# Designing a minibinder against anaerobic ribonucleoside-triphosphate reductase activating protein

Our target is anaerobic ribonucleoside-triphosphate reductase activating protein.

Target sequence: MLRFVREDVVWQEVPHEVSLAYTIAGCPLRCPGCHSADTWNARQGRALSPAYLQRRLGDYAGLLSCVLFFGGEWQTAALLDCLRTARAAGLKTCLYTGLEEAPAALLPELTFVKTGAWRRERGGLDCPDTNQRFIRTADGAVLNHLFWR

Starting binder sequence: AYEALIEFIEVLEKQKNKIDPGSPKYRFYVKVLKFLKKFAKKFKDGRISDDEVLRIIQQARKSLAKQ

In silico complex, binder last:
Amino acid sequence: MLRFVREDVVWQEVPHEVSLAYTIAGCPLRCPGCHSADTWNARQGRALSPAYLQRRLGDYAGLLSCVLFFGGEWQTAALLDCLRTARAAGLKTCLYTGLEEAPAALLPELTFVKTGAWRRERGGLDCPDTNQRFIRTADGAVLNHLFWR
Amino acid sequence: AYEALIEFIEVLEKQKNKIDPGSPKYRFYVKVLKFLKKFAKKFKDGRISDDEVLRIIQQARKSLAKQ
Repeated sequence: MLRFVREDVVWQEVPHEVSLAYTIAGCPLRCPGCHSADTWNARQGRALSPAYLQRRLGDYAGLLSCVLFFGGEWQTAALLDCLRTARAAGLKTCLYTGLEEAPAALLPELTFVKTGAWRRERGGLDCPDTNQRFIRTADGAVLNHLFWR
Repeated sequence: AYEALIEFIEVLEKQKNKIDPGSPKYRFYVKVLKFLKKFAKKFKDGRISDDEVLRIIQQARKSLAKQ
């Protein structure tokens, strides 16, 4: 079962989308310099079941276009269930992962994926030199330029 | 909470009117305002809690400050 420490409506993290975003607990990468230590404890947060997600999407019916997961790929089966739930509700899906490539099993259920670990010297998606890639999964297009305004 | 949301929407409309309509910042205000107006209707219909309204206002302020 996925667990989440934050649920937010966000307008920038997936360009052109209004997303319900879940920050998933238990990140195994434990990146040095990360100040979100509360995201590393797998016991923290609340359970994110498909039923819970479906209810929350219903609460926001007509307001959202995407569901965004910050992490959760280390629990691939649980994440798949949530991705399928979001898609069944007619929403796009996005994963932010620190992996260089998303697990292949997730790709059919993702509209977008952001890959690449945080590296302070390279910056984030708004930095042209970043190691991170924001990708449309259907065609593999790298869409980082949408963050450079 | 409803009054706070309506006041926030009004403030954002006034701010938007001072921004160049061709700019990315203006388009971002339009996007957020469209969401907030629909959200206000759902709250009036009793579907959304007071706590969620306040969280949405806070999150919108945070996102707009980055513009």

Every structure and binding outcome here is a computed prediction, not a measurement.

## Helix 3 and its neighbors

We begin with A60M, which makes predicted binding weaker than in our template, the starting design. Both side chains reach from helix 3 to the target's W11. The binder's Q59 gains hydrogen bonds, but its V32 loses target W11 and its F35 loses target Y60, so the longer methionine may crowd its neighbors.

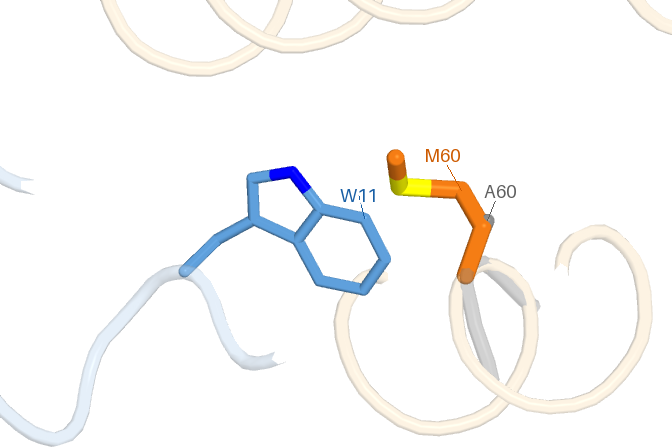
A60M beside target W11, with the old side chain gray, the new one orange and the target blue. Dashes in these pictures mark polar contacts in a single prediction; the text counts only contacts that most of the models share.

Seemingly, the Q67Y variant's predicted affinity is about the same as the template's. The binder's terminal residue only grazes target Q12 either way, so the ring probably has little to hold.

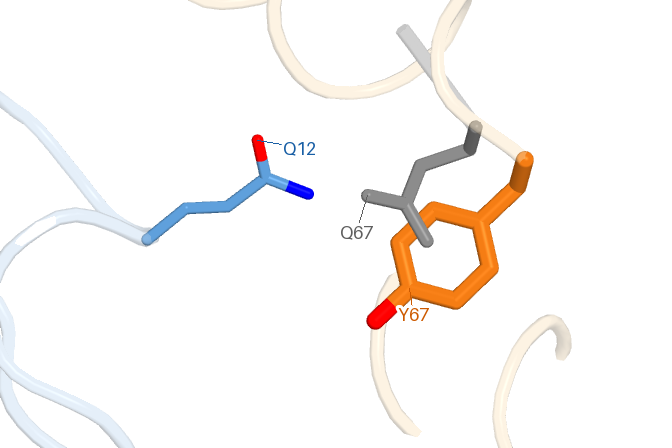
Q67Y with target Q12.

Adding P24Y/K42M/I56Y should weaken binding, by prediction. In the binder, Y24 finds no steady partner, M42 gives up lysine's hydrogen bond to the target's A61 backbone, and Y56 adds hydrogen bonds to target E7 and Y60. Binder K31 also loses its bonds to the target backbone. We can't single out one change.

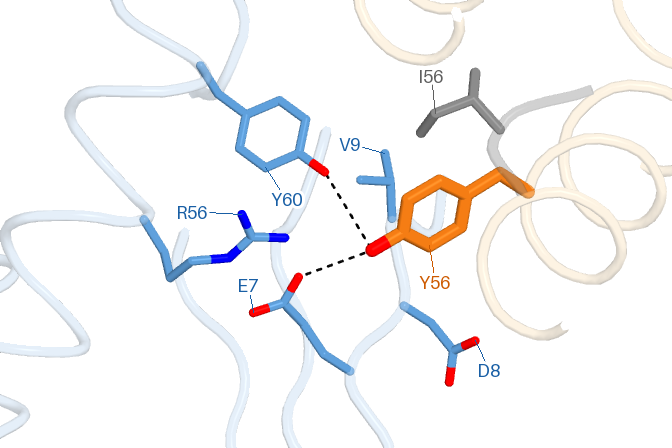
I56Y among target E7, D8, V9, R56 and Y60.

Honestly, K38Q/Q59N/S63H looks like a step backward in modeled binding. The binder's Q38 still lies against target L63, its N59 gains a hydrogen bond to target D8, and its H63 reaches beyond target W11 to V10, Q12 and E13. These richer contacts don't explain the result.

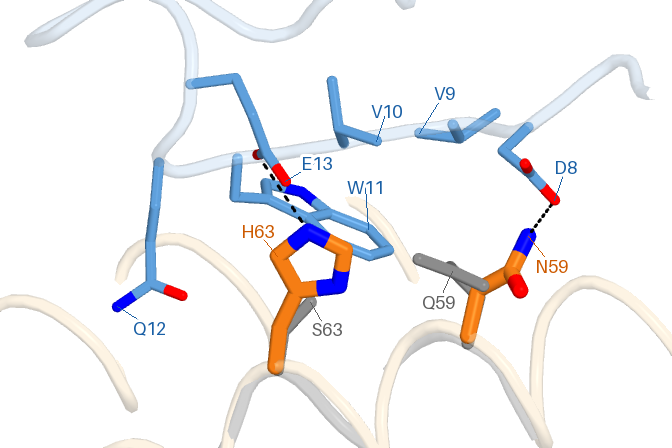
S63H and Q59N along target D8 through E13.

R55A makes predicted binding little different. It removes a positive charge from near the target's R56, while binder E52 loses its hydrogen bond to target Y60. Perhaps the relief and the loss cancel.

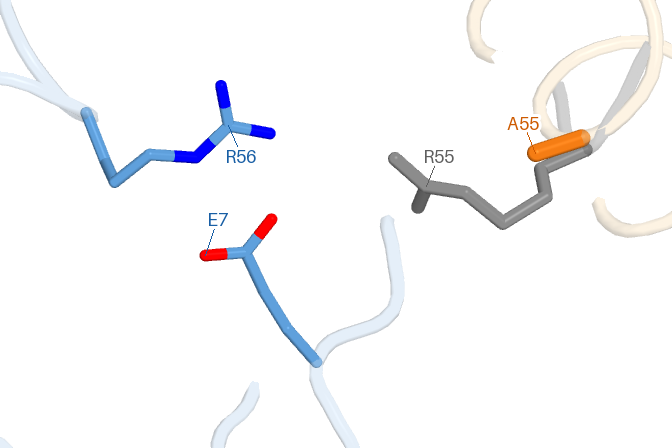
R55A with target E7 and R56.

## Around the target's W11 and L63

Seemingly, S63W has lower computed affinity than the template. Serine rests against target W11, whereas tryptophan meets target Q12. The binder's K31 also lets go of target W11 and the E17 backbone, suggesting that the large ring disturbs the fit nearby.

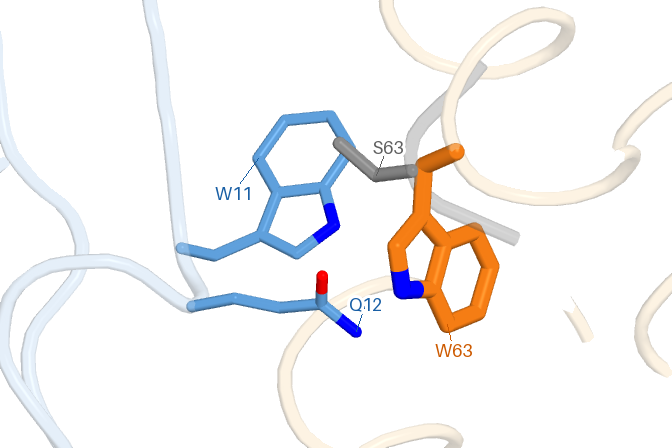
S63W with target W11 and Q12.

Adding K31R/I48F/S63A is predicted to make binding far tighter. At binder position 31, arginine leans on target H16, giving up lysine's contacts with W11, E17 and V18. In the binder's loop, F48 settles against target D59 and Y60, where isoleucine only brushes D59. Binder A63 keeps target W11 and adds Q12, including a hydrogen bond from its own backbone. Aromatic packing and a close approach by alanine are plausible reasons, though neither is isolated. All three changes enter the template.

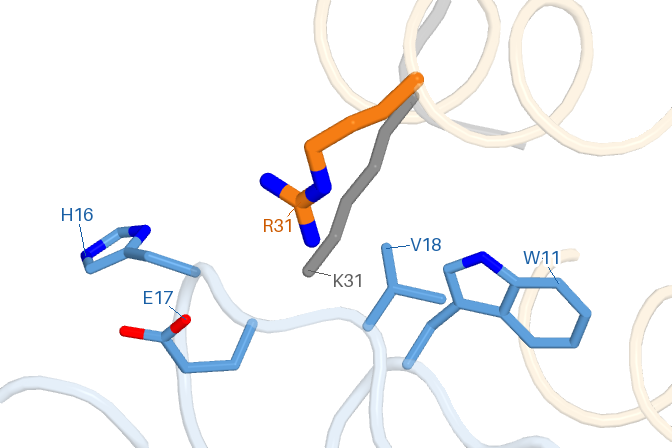
K31R among target W11, H16, E17 and V18.

Honestly, F35Y/Q59V/K66S looks like a large step backward in the prediction. The binder's Y35 keeps phenylalanine's partners, though it brings a hydroxyl into an oily patch. Its V59 loses target D8, and its S66 trades packing for a hydrogen bond with target Q12. Binder F39 also loses target L63, and binder A63 its bond to Q12. Any of these could matter.

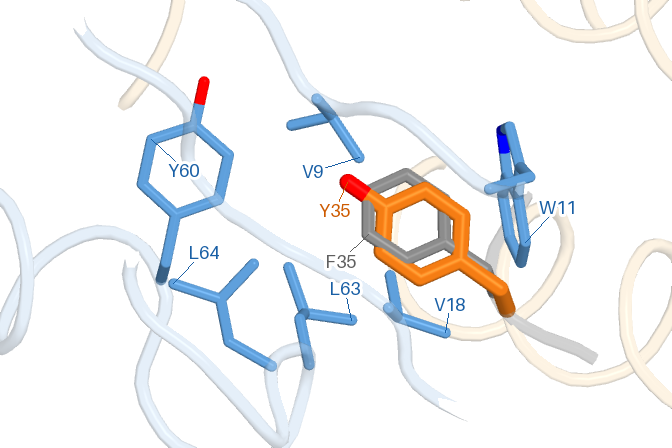
F35Y among target V9, W11, V18, Y60, L63 and L64.

R31L makes modeled binding weaker. Leucine touches target W11 and V18 in place of arginine's H16. I infer that this helix 2 position prefers a long, charged side chain to extra hydrophobic contact.

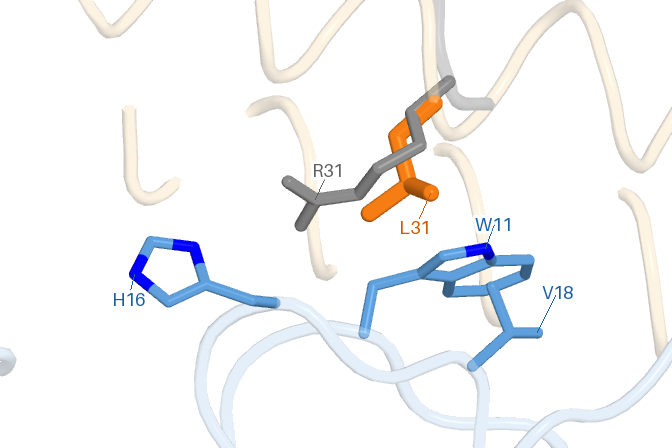
R31L with target W11, H16 and V18.

The K42H/R55K/K66S candidate's predicted affinity seems lower than the template's. Binder H42 preserves lysine's contacts, and binder K55 gains a salt bridge to target D8 and a hydrogen bond to the E7 backbone. But serine again replaces packing against target Q12 with a hydrogen bond, binder A63 loses its bond there, and binder R47 loses its salt bridge to target D59. The cost can't be assigned to one change.

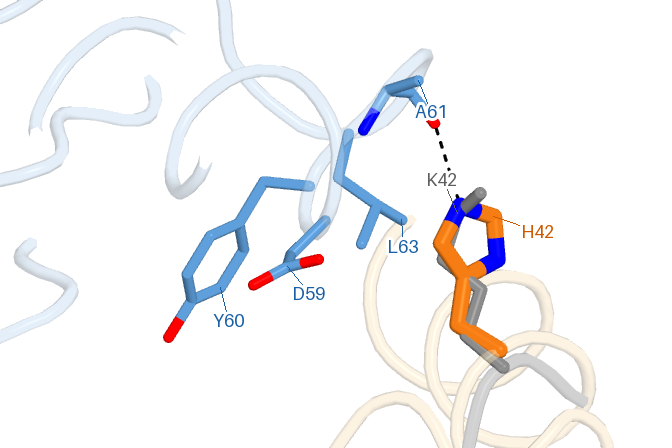
K42H with target D59, Y60, A61 and L63.

Adding F35M should leave computed binding about the same. Methionine covers the same target patch as phenylalanine, V9, W11, V18 and L63, so hydrophobic bulk may matter more than the ring. The template keeps F35.

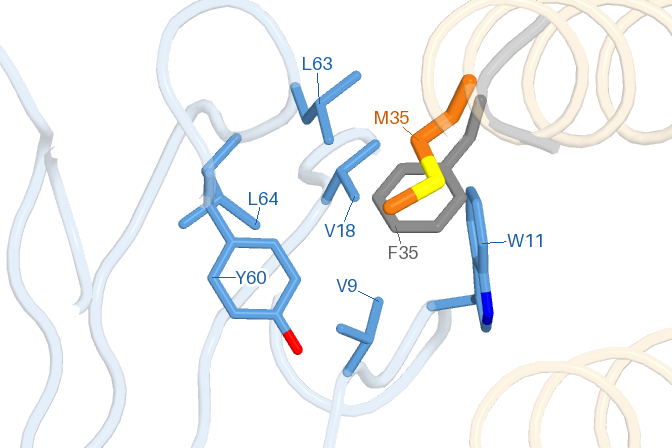
F35M among target V9, W11, V18, Y60, L63 and L64.

Frankly, V32R looks like a major setback for predicted binding. Arginine touches target W11 just as valine does, but binder F28 loses that ring, while binder R31 gains a hydrogen bond to the target's H16 backbone. A long, charged side chain probably fits poorly in this nonpolar cluster.

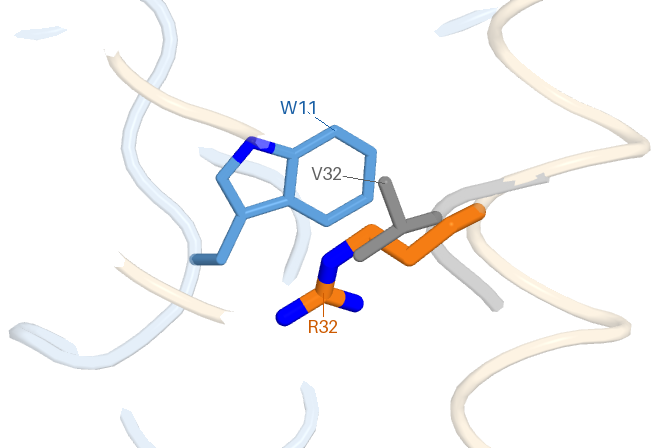
V32R beside target W11.

K42I/R47G/A63S makes essentially no difference to modeled binding, so the template stays. Binder I42 drops the hydrogen bond to the target's A61 backbone but lies against Y60, A61 and L63. Binder G47 loses the salt bridge to target D59, and binder S63 leaves target W11 while keeping the backbone bond to Q12. New packing, and a bond from binder R31 to the W11 backbone, may compensate.

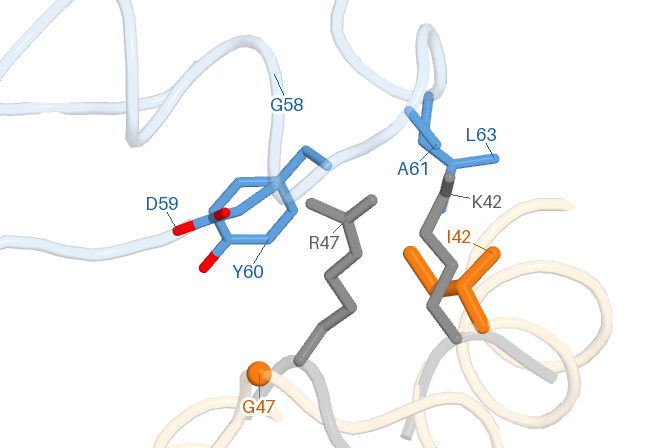
K42I and R47G with target G58, D59, Y60, A61 and L63.

Seemingly, F28Y/F39Q/F48I has far lower predicted affinity. In the template, these phenylalanines cover the target's W11 and Q12, its L63, and its D59 and Y60, respectively. The candidate can't be placed reliably on the target, so lost hydrophobic packing is only a guess.

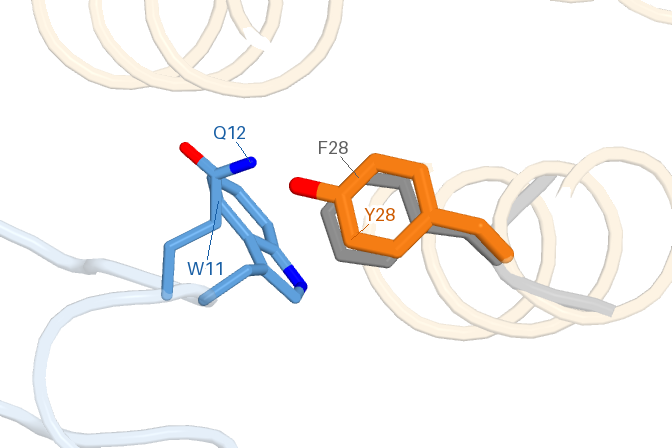
F28Y, laid onto the template's pose, with target W11 and Q12.

## Helix 3 and the loop before it

Adding K66R is expected to tighten binding, and we carry it into the template. Both side chains lie against target Q12, so the contacts don't reveal why. Arginine's broad, flat tip may simply fit better.

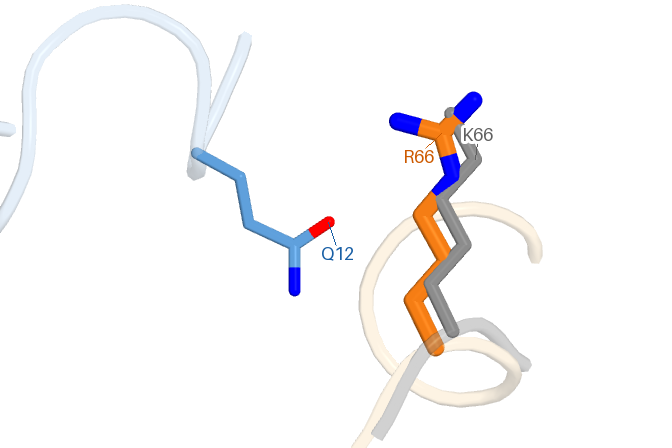
K66R beside target Q12.

Honestly, R55E looks like a step backward in computed binding. Arginine only skims target E7 and D8, while glutamate forms a salt bridge with target R6 but sits near the negative D8. Binder I56 also loses target Y60. Repulsion and lost packing may outweigh the gains.

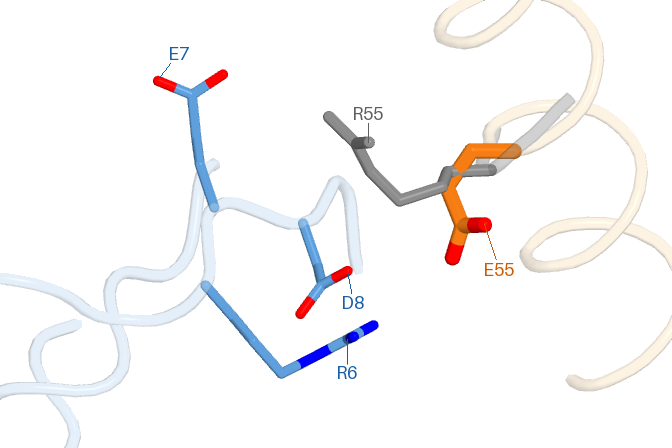
R55E with target R6, E7 and D8.

G46K makes predicted binding weaker. Neither residue holds the target steadily, and other binder positions actually gain contacts, so the interface offers no explanation. The loop may need a backbone shape that comes easily to glycine.

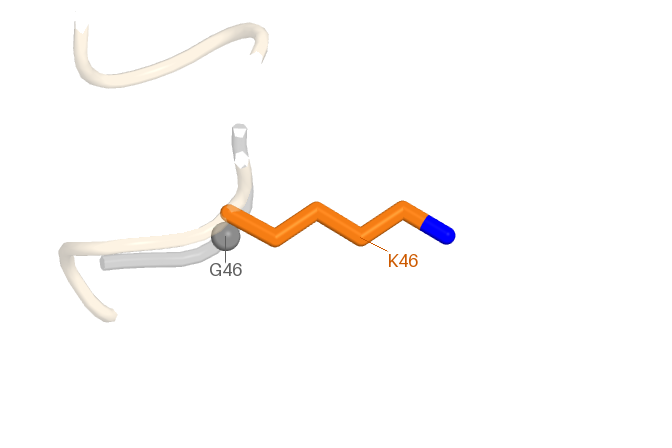
G46K, with no target residue close enough to draw.

The I56W variant's modeled affinity appears far lower than the template's. Tryptophan meets target V9 and Y60 just as isoleucine does, while target D8 loses binder Q59 and gains a salt bridge with binder R55. The ring may be too bulky, which would also fit the earlier candidate containing I56Y.

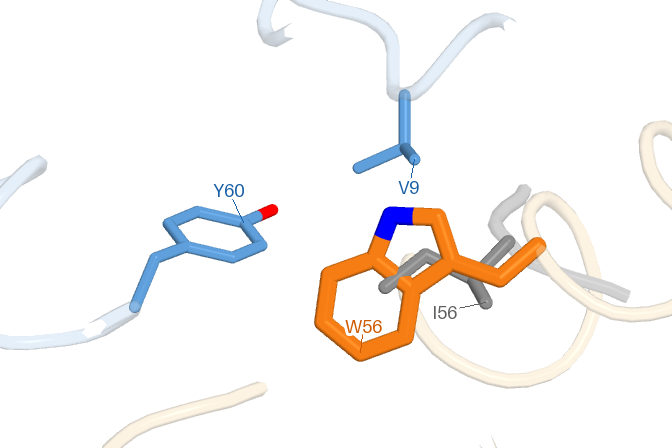
I56W with target V9 and Y60.

## The whole interface

The best design carries K31R/I48F/S63A/K66R and is predicted to bind far better than the start, with a confidently modeled interface.

Final binder sequence: AYEALIEFIEVLEKQKNKIDPGSPKYRFYVRVLKFLKKFAKKFKDGRFSDDEVLRIIQQARKALARQ

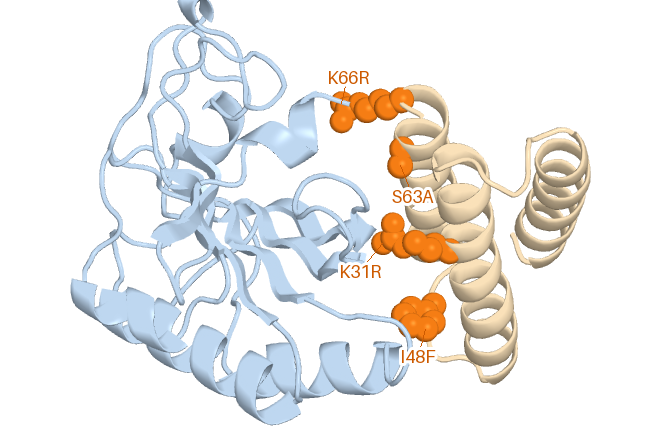
The final complex, with the target pale blue, the binder pale orange and side chains that differ from the start as orange spheres.

So what does this target want? The predictions favor a hydrophobic face over its V9, W11, V18, Y60 and L63, supplied by the binder's F28, V32, F35, F39, F48 and I56. On the binder, they favor moderate, branched side chains at 32 and 56, phenylalanine or methionine at 35, and small residues at 60 and 63.

Around that face, they favor arginine at binder positions 31 and 66, against target H16 and Q12, and glycine at binder position 46. Binder K42 and R47 make polar contacts with target A61 and D59, but appear replaceable in at least one combination.

They argue against extra bulk at binder positions 56, 60 and 63, arginine at 32, leucine at 31, glutamate at 55, and replacing the phenylalanines at 28, 39 and 48 together. Throughout, new hydrogen bonds and salt bridges are no guarantee of better predicted binding, especially when existing packing gives way.